# Minibinder substitutions against a Psychrobacter DUF1795 domain-containing protein

Target sequence: MKKTVAFACLVGLSQLAVSQTALAKEYCNSRFDYCVDVPSQLKWMPESTNGDGRHFKLANSPAEILIYGSHGPSVLDYTDQQYLAAQKRDYHANTVVTYERKKGSTYTVSGYDENGRIYYHVIKVKNGTQAQLAFNYPKSEKQKMDRIVGQMARSFKLY

Starting binder sequence: MIDIDFNKSLTPTDAIRIMPKIFELGDALDRGEDVREEAEELLEALRAYIERKGEDALFELPDHVEQLEEIVERSR

Here is the predicted structure of the unmutated complex.
Amino acid sequence: MKKTVAFACLVGLSQLAVSQTALAKEYCNSRFDYCVDVPSQLKWMPESTNGDGRHFKLANSPAEILIYGSHGPSVLDYTDQQYLAAQKRDYHANTVVTYERKKGSTYTVSGYDENGRIYYHVIKVKNGTQAQLAFNYPKSEKQKMDRIVGQMARSFKLY
Amino acid sequence: MIDIDFNKSLTPTDAIRIMPKIFELGDALDRGEDVREEAEELLEALRAYIERKGEDALFELPDHVEQLEEIVERSR
Repeated sequence: MKKTVAFACLVGLSQLAVSQTALAKEYCNSRFDYCVDVPSQLKWMPESTNGDGRHFKLANSPAEILIYGSHGPSVLDYTDQQYLAAQKRDYHANTVVTYERKKGSTYTVSGYDENGRIYYHVIKVKNGTQAQLAFNYPKSEKQKMDRIVGQMARSFKLY
Repeated sequence: MIDIDFNKSLTPTDAIRIMPKIFELGDALDRGEDVREEAEELLEALRAYIERKGEDALFELPDHVEQLEEIVERSR
């Protein structure tokens, strides 16, 4: 009789763990073929009318959280790598870059804008298309945002 | 309203911050709110900026203009 009660408790714990994982939702954009995992503390704002992306809100925070795609490389008549190089030049010319990494088809850059706000942007390119995951927030929000930025940036993929 | 100064050179960060405003205008229009004046003001500001900067304008801005043009047309 004691063994039966212990077994039921273990089954319940397994279901709670699965429910916790299932609440972290994936957003995939069908127009530009990118996906990102959205942490459960973020409110989903509606997808844009032209379907290029959406933004998310963190309660009681002015943080801006955006993901979108565009035909930027094709519109500029750039190769994918020329597009990333142009992005790198623009960030260095216009912001304080404190971190950057270019690896393959991905450029990650962060630092401070002219108003002292933190930015963290991840730009991916493929076949004349770009997708971008962008965070912009006051320095005071850094502790709240570090985990969200890490979770979303790790999951962000352009197919 | 939007806290971006279109009289100075926009940064990549400024260009990215315009998109949430455009999304909010589209959302408000979908709810039946009157967004025409605000959308037209932003559209005119972006068009004027692109004309002034020419090839120095950020690559994102034409996509922003296209989205705003759709919102303005739907608001008529």

All structures and binding effects described here come from computation, not from measurement.

## Helix 1 and the region around position 58

What happens on changing the binder's threonine 13 to arginine and leucine 58 to asparagine?

Prediction: The variant ranks worse than the starting design, which remains the baseline until a variant outranks it. Binder Thr13 lies at the fringe of a target patch that includes Asp113, Tyr119 and His121, while Leu58 grazes target Asp90. The variant cannot be placed reliably on the target, so neither substitution can be singled out.

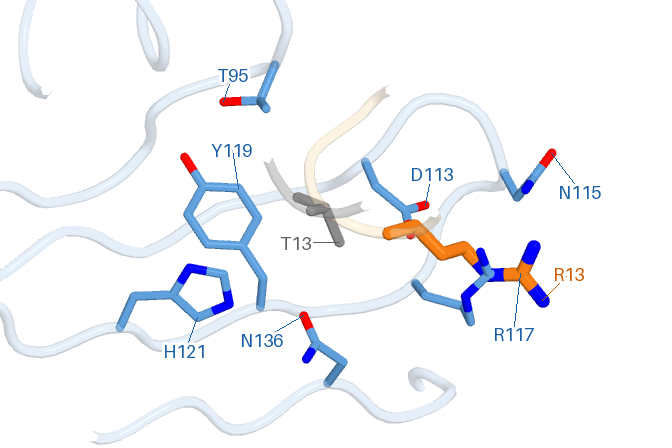
Threonine 13 to arginine, overlaid on the baseline pose, with the old side chain gray, the new one orange, and target residues including Asp113, Tyr119 and His121 blue. In every panel, a dashed line is a polar contact in that particular model; some don't hold up in repeat predictions, and the text doesn't count them.

Does changing aspartate 30 to leucine in helix 1 matter?

Prediction: Predicted affinity is essentially unchanged. The aspartate only brushes target Thr49, and leucine finds no lasting partner, suggesting a peripheral position.

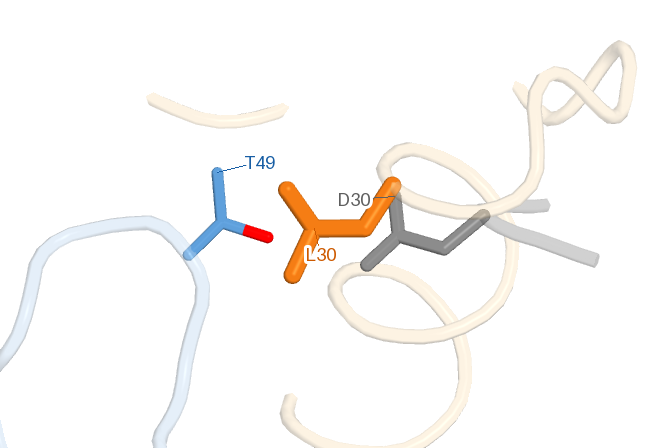
Aspartate 30 to leucine, beside target Thr49.

What about proline 12 to isoleucine, early in helix 1?

Prediction: The substitution is computed to be unfavorable. Proline rests against target Asp90, Tyr91 and Asn94, whereas the variant's placement is uncertain. Proline restricts the backbone and often suits a helix's first turn, a role isoleucine may not fill.

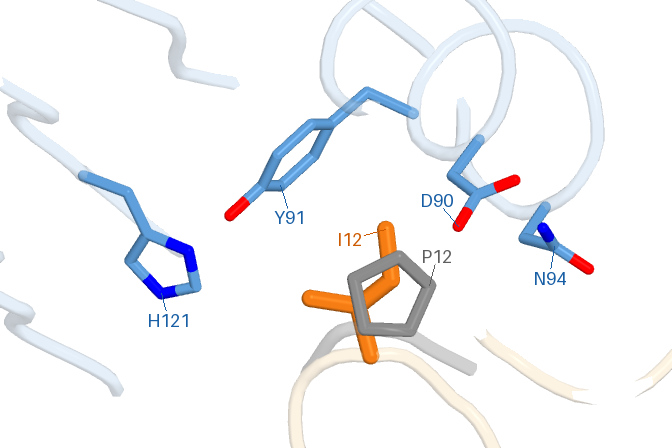
Proline 12 to isoleucine, near target Asp90, Tyr91 and Asn94.

How do phenylalanine 23 to leucine and glutamate 60 to asparagine fare together?

Prediction: The predicted effect is negative. In helix 1, binder Phe23 covers target Ser48, Gly53, Arg54, His55 and Leu66; in helix 3, Glu60 only skims target Tyr68 and Gln87. Losing the broad ring is a plausible cause, but there is no dependable model of this double variant.

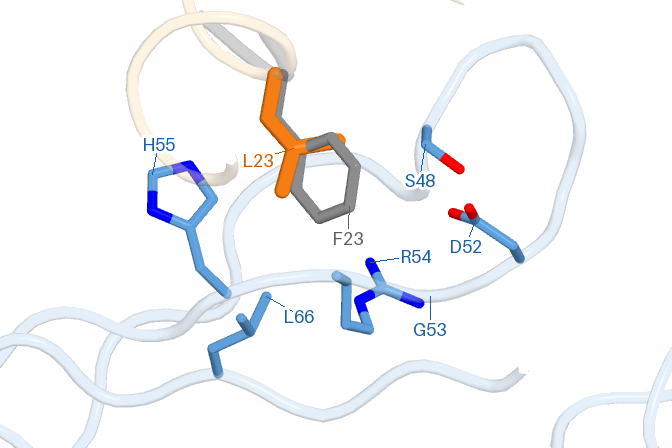
Phenylalanine 23 to leucine, overlaid on the baseline pose near target Gly53, His55 and Leu66.

What follows from arginine 17 to tyrosine in helix 1?

Prediction: Predicted affinity decreases. Arginine forms a salt bridge with target Glu64, although it also lies near the target's positive Arg117. Neutral tyrosine cannot keep that bridge, which may explain the result, though its own contacts are uncertain.

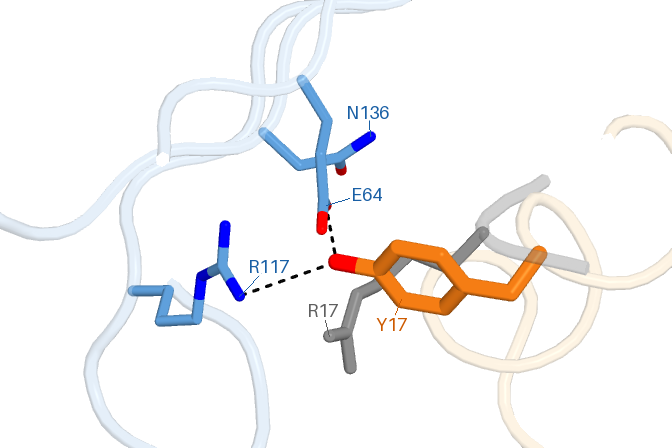
Arginine 17 to tyrosine, near target Glu64, Arg117 and Asn136.

## The loops and their neighboring helices

What do serine 9 to aspartate and phenylalanine 59 to valine do in the binder's loops?

Prediction: The modelled interface improves greatly, and both substitutions enter the baseline. Position 9 has no persistent target partner before or after. Binder Phe59 lies against target Gly72, Leu76, Tyr83 and Gln87; valine meets Leu76, Ala86 and Gln87 and adds a backbone hydrogen bond to Gln87. The smaller hydrophobic side chain may let the loop settle closer, but neither substitution is tested alone.

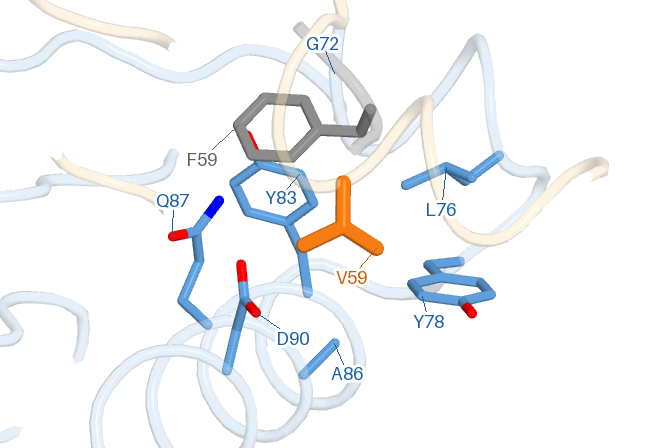
Phenylalanine 59 to valine, near target Leu76, Tyr83, Ala86 and Gln87.

What if methionine 19 to glutamate is paired with glutamine 67 to tyrosine?

Prediction: This variant ranks far worse. In helix 1, glutamate keeps methionine's contacts with target Leu66 and Tyr68, but brings negative charge to that hydrophobic surface, near target Asp52. In helix 3, tyrosine leans on Asp52, losing glutamine's hydrogen bond to it and its contact with target Asn50. The binder also moves, and either substitution could be responsible.

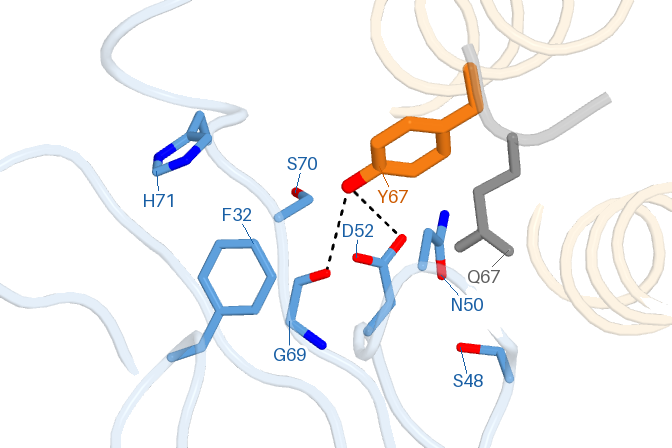
Glutamine 67 to tyrosine, near target Asn50 and Asp52.

How does the loop respond to leucine 58 to glutamine?

Prediction: The modelled interface deteriorates. The side chain trades target Leu76 for Asp90, and binder Val59 loses its backbone hydrogen bond to target Gln87, although binder Glu60 gains hydrogen bonds. These mixed changes offer no clear explanation.

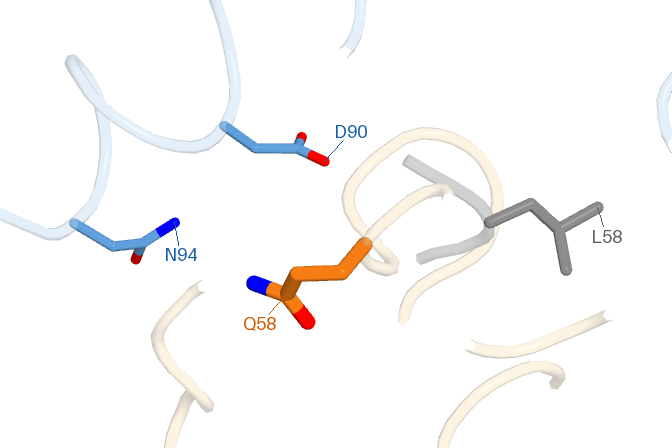
Leucine 58 to glutamine, with the baseline overlaid on the variant's pose, near target Asp90 and Asn94.

And glutamate 60 to serine, in helix 3?

Prediction: The predicted effect is neutral. In this baseline, glutamate sits against the target's similarly charged Asp90, whereas serine hardly reaches target Tyr68, Tyr83 and Gln87. Reduced repulsion may offset reduced contact. Glu60 stays in the binder.

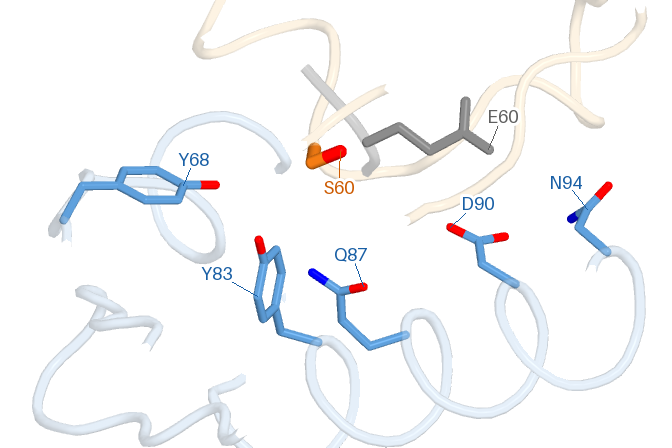
Glutamate 60 to serine, near target Tyr68, Tyr83, Gln87 and Asp90.

What comes of combining phenylalanine 23 to leucine with valine 59 to proline?

Prediction: Predicted affinity decreases sharply. Leucine retains target Ser48, Arg54 and His55 but no longer reaches Gly53 or Leu66. Proline touches target Leu76 and Tyr83, giving up Ala86 and the backbone hydrogen bond to Gln87. Both a smaller footprint at position 23 and a more constrained loop could contribute.

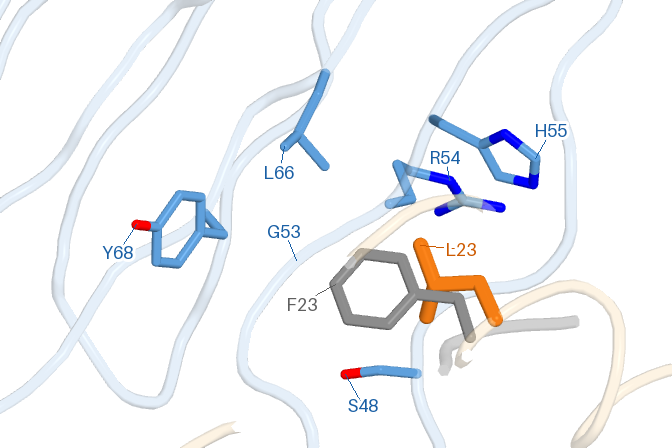
Phenylalanine 23 to leucine, near target Ser48, Arg54, His55 and Leu66.

## Helix 1 against the target's strands

How does helix 1 respond to isoleucine 16 to methionine plus arginine 17 to tryptophan?

Prediction: The pair is computed to be strongly unfavorable. Methionine keeps target Leu66 and Ala134 but leaves His121, extending to Glu64, Phe135 and Asn136. Tryptophan still touches target Glu64 but cannot form arginine's salt bridge. The added contacts apparently fail to repay these losses, though each substitution's share is unknown.

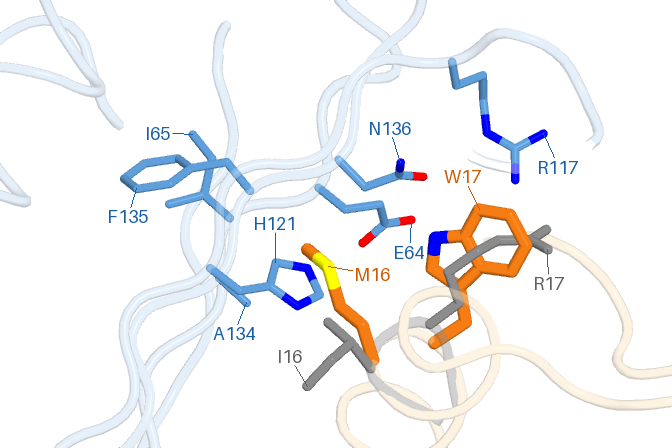
Isoleucine 16 to methionine and arginine 17 to tryptophan, near target Glu64, His121 and Ala134.

What about phenylalanine 23 to tryptophan with leucine 58 to phenylalanine?

Prediction: The variant ranks about level with the baseline and is not carried forward. Tryptophan covers much the same patch, exchanging target His55 for Asp52 and Tyr68, while binder position 58 moves from target Leu76 to Asp90 and Asn94. Position 23 appears to accept another aromatic ring, although the two substitutions could offset each other.

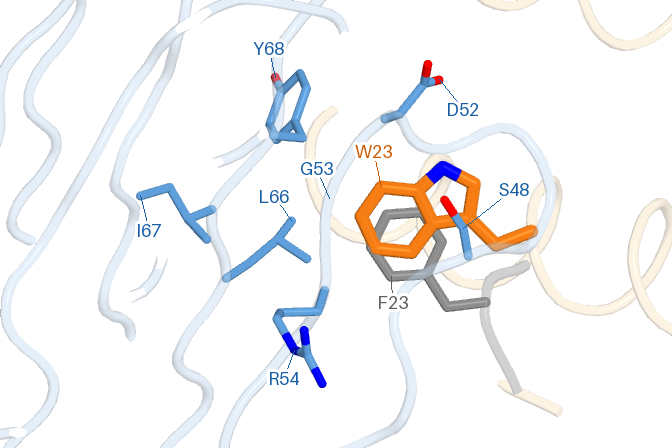
Phenylalanine 23 to tryptophan, near target Asp52, Gly53, Leu66 and Tyr68.

What is the effect of threonine 13 to tyrosine?

Prediction: The predicted effect is negative. Threonine now nestles against target Asp113 and Tyr119. Tyrosine instead hydrogen-bonds to target Glu64 and touches Asn136, and the binder repositions, suggesting that the ring is too bulky for threonine's site.

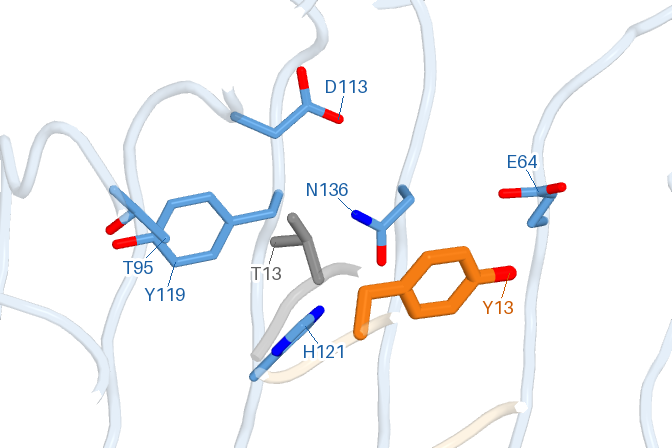
Threonine 13 to tyrosine, near target Glu64, Asp113, Tyr119 and Asn136.

## Helix 3, its adjoining loop and the middle of helix 1

How does aspartate 63 to histidine fare in helix 3?

Prediction: Predicted affinity increases, and the substitution joins the baseline. Both side chains contact target Ser70, but histidine removes a negative charge beside target Asp52. Relief of that repulsion is the likely reason, although helix 1 contacts also rearrange.

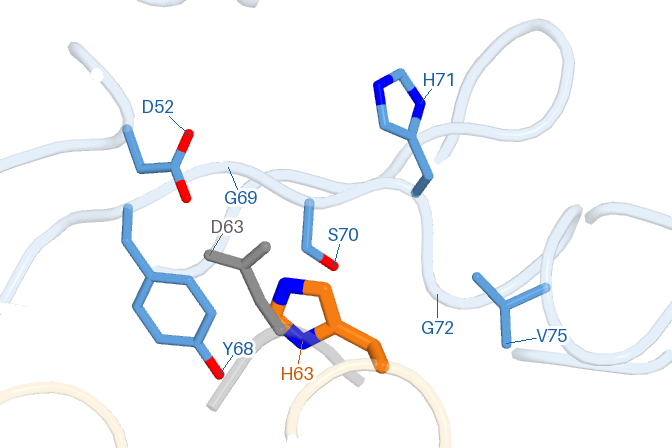
Aspartate 63 to histidine, near target Asp52, Tyr68 and Ser70.

What does isoleucine 16 to phenylalanine do?

Prediction: The modelled interface deteriorates markedly. Isoleucine sits against target His121 and Ala134; phenylalanine keeps Ala134 and adds Glu64, Leu66 and Asn136, but loses His121, as methionine does. Shape seems to matter more here than reach.

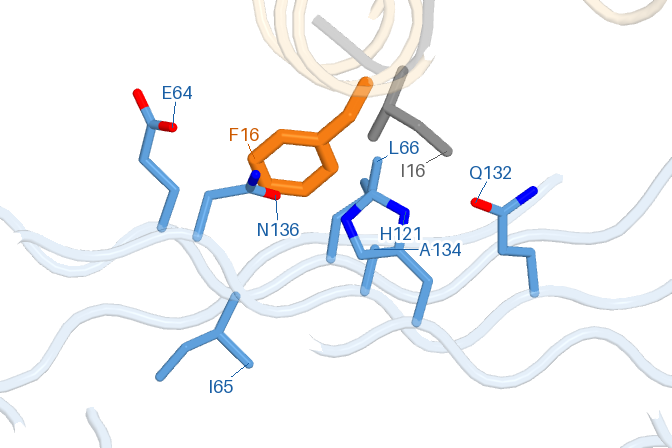
Isoleucine 16 to phenylalanine, near target Leu66, His121 and Ala134.

What if valine 59 to glutamate accompanies glutamate 60 to phenylalanine?

Prediction: The combination ranks far worse. In the current baseline, binder Val59 contacts target Leu76, Tyr83, Ala86 and Gln87, and binder Glu60 hydrogen-bonds to target Tyr68, Tyr83, Gln87, Gln130 and Gln132. The variant has no trustworthy bound arrangement. Putting charge on a largely hydrophobic patch and a nonpolar ring among hydrogen-bond donors could each be costly.

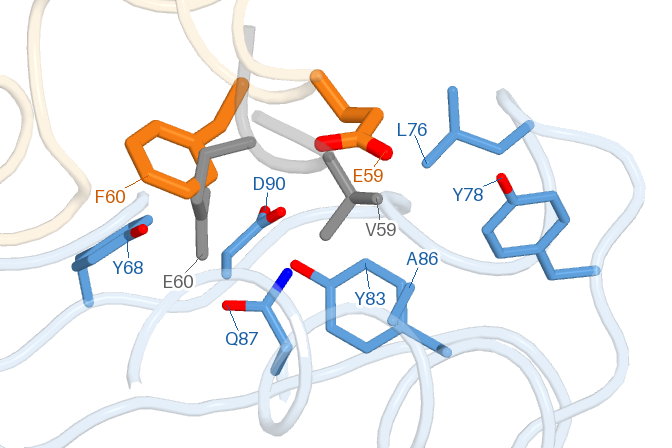
Valine 59 to glutamate and glutamate 60 to phenylalanine, near target Tyr68, Leu76, Tyr83 and Gln87.

What follows from proline 20 to isoleucine, within helix 1?

Prediction: The substitution is computed to be favorable and is carried into the baseline. Proline contacts only target His55, while isoleucine also reaches Glu64 and Leu66. It probably fills the space more fully, and restoring a backbone amide hydrogen may steady the helix.

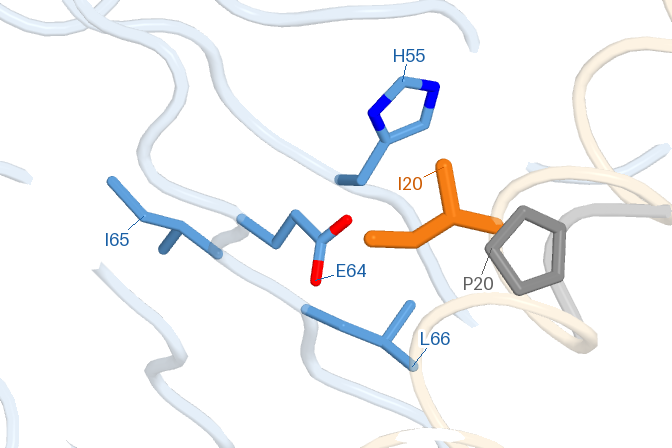
Proline 20 to isoleucine, near target His55, Glu64 and Leu66.

What does leucine 58 to phenylalanine do on its own?

Prediction: Predicted affinity stays about the same, so leucine is kept. Leucine now rests on target Asp90, which phenylalanine only grazes. The ring seems to add nothing useful at this loop position.

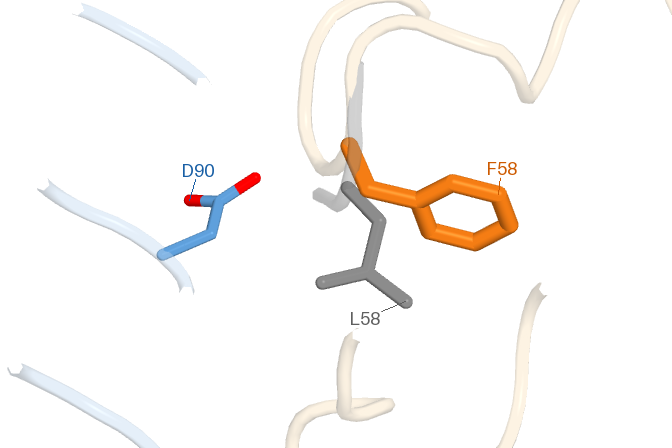
Leucine 58 to phenylalanine, beside target Asp90.

## The whole interface

The best design carries serine 9 to aspartate, proline 20 to isoleucine, phenylalanine 59 to valine and aspartate 63 to histidine. It ranks far better than the start, and its interface is predicted with confidence.

Final binder sequence: MIDIDFNKDLTPTDAIRIMIKIFELGDALDRGEDVREEAEELLEALRAYIERKGEDALVELPHHVEQLEEIVERSR

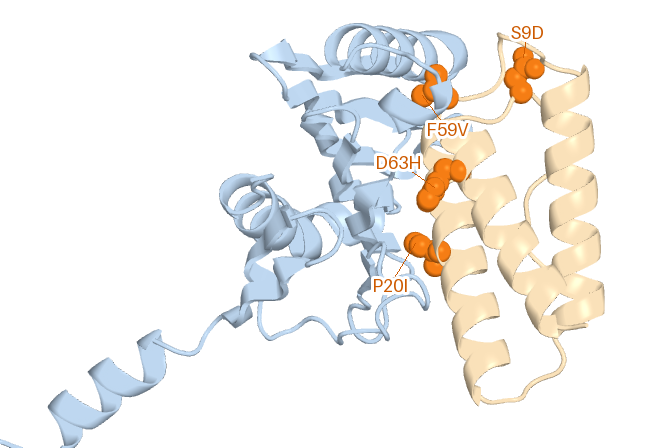
The final complex, with the target pale blue, the binder pale orange and side chains that differ from the start shown as orange spheres.

## What this target wants from a binder

The predictions favor a hydrophobic face on binder helix 1, built from Ile16, Met19, Ile20 and an aromatic ring at position 23, all converging on target Leu66. Beside it, they favor keeping binder Pro12, a compact Thr13, and Arg17 for its salt bridge to target Glu64.

Around helix 3, they favor a small hydrophobic residue at binder position 59, though the evidence comes only from paired substitutions, followed by polar partners. In the final model, binder Glu60 hydrogen-bonds to target Tyr68, Ser70, Tyr83 and Gln130, although serine does about as well in an earlier baseline. Binder His63 and Gln67 hydrogen-bond to target Asp52 and Asn50, respectively. Binder position 30 tolerates leucine, and position 58 accepts leucine or phenylalanine more readily than glutamine.

The predictions argue against negative charge near target Asp52, bulky side chains at binder positions 13 and 16, and an aromatic ring in place of binder Arg17.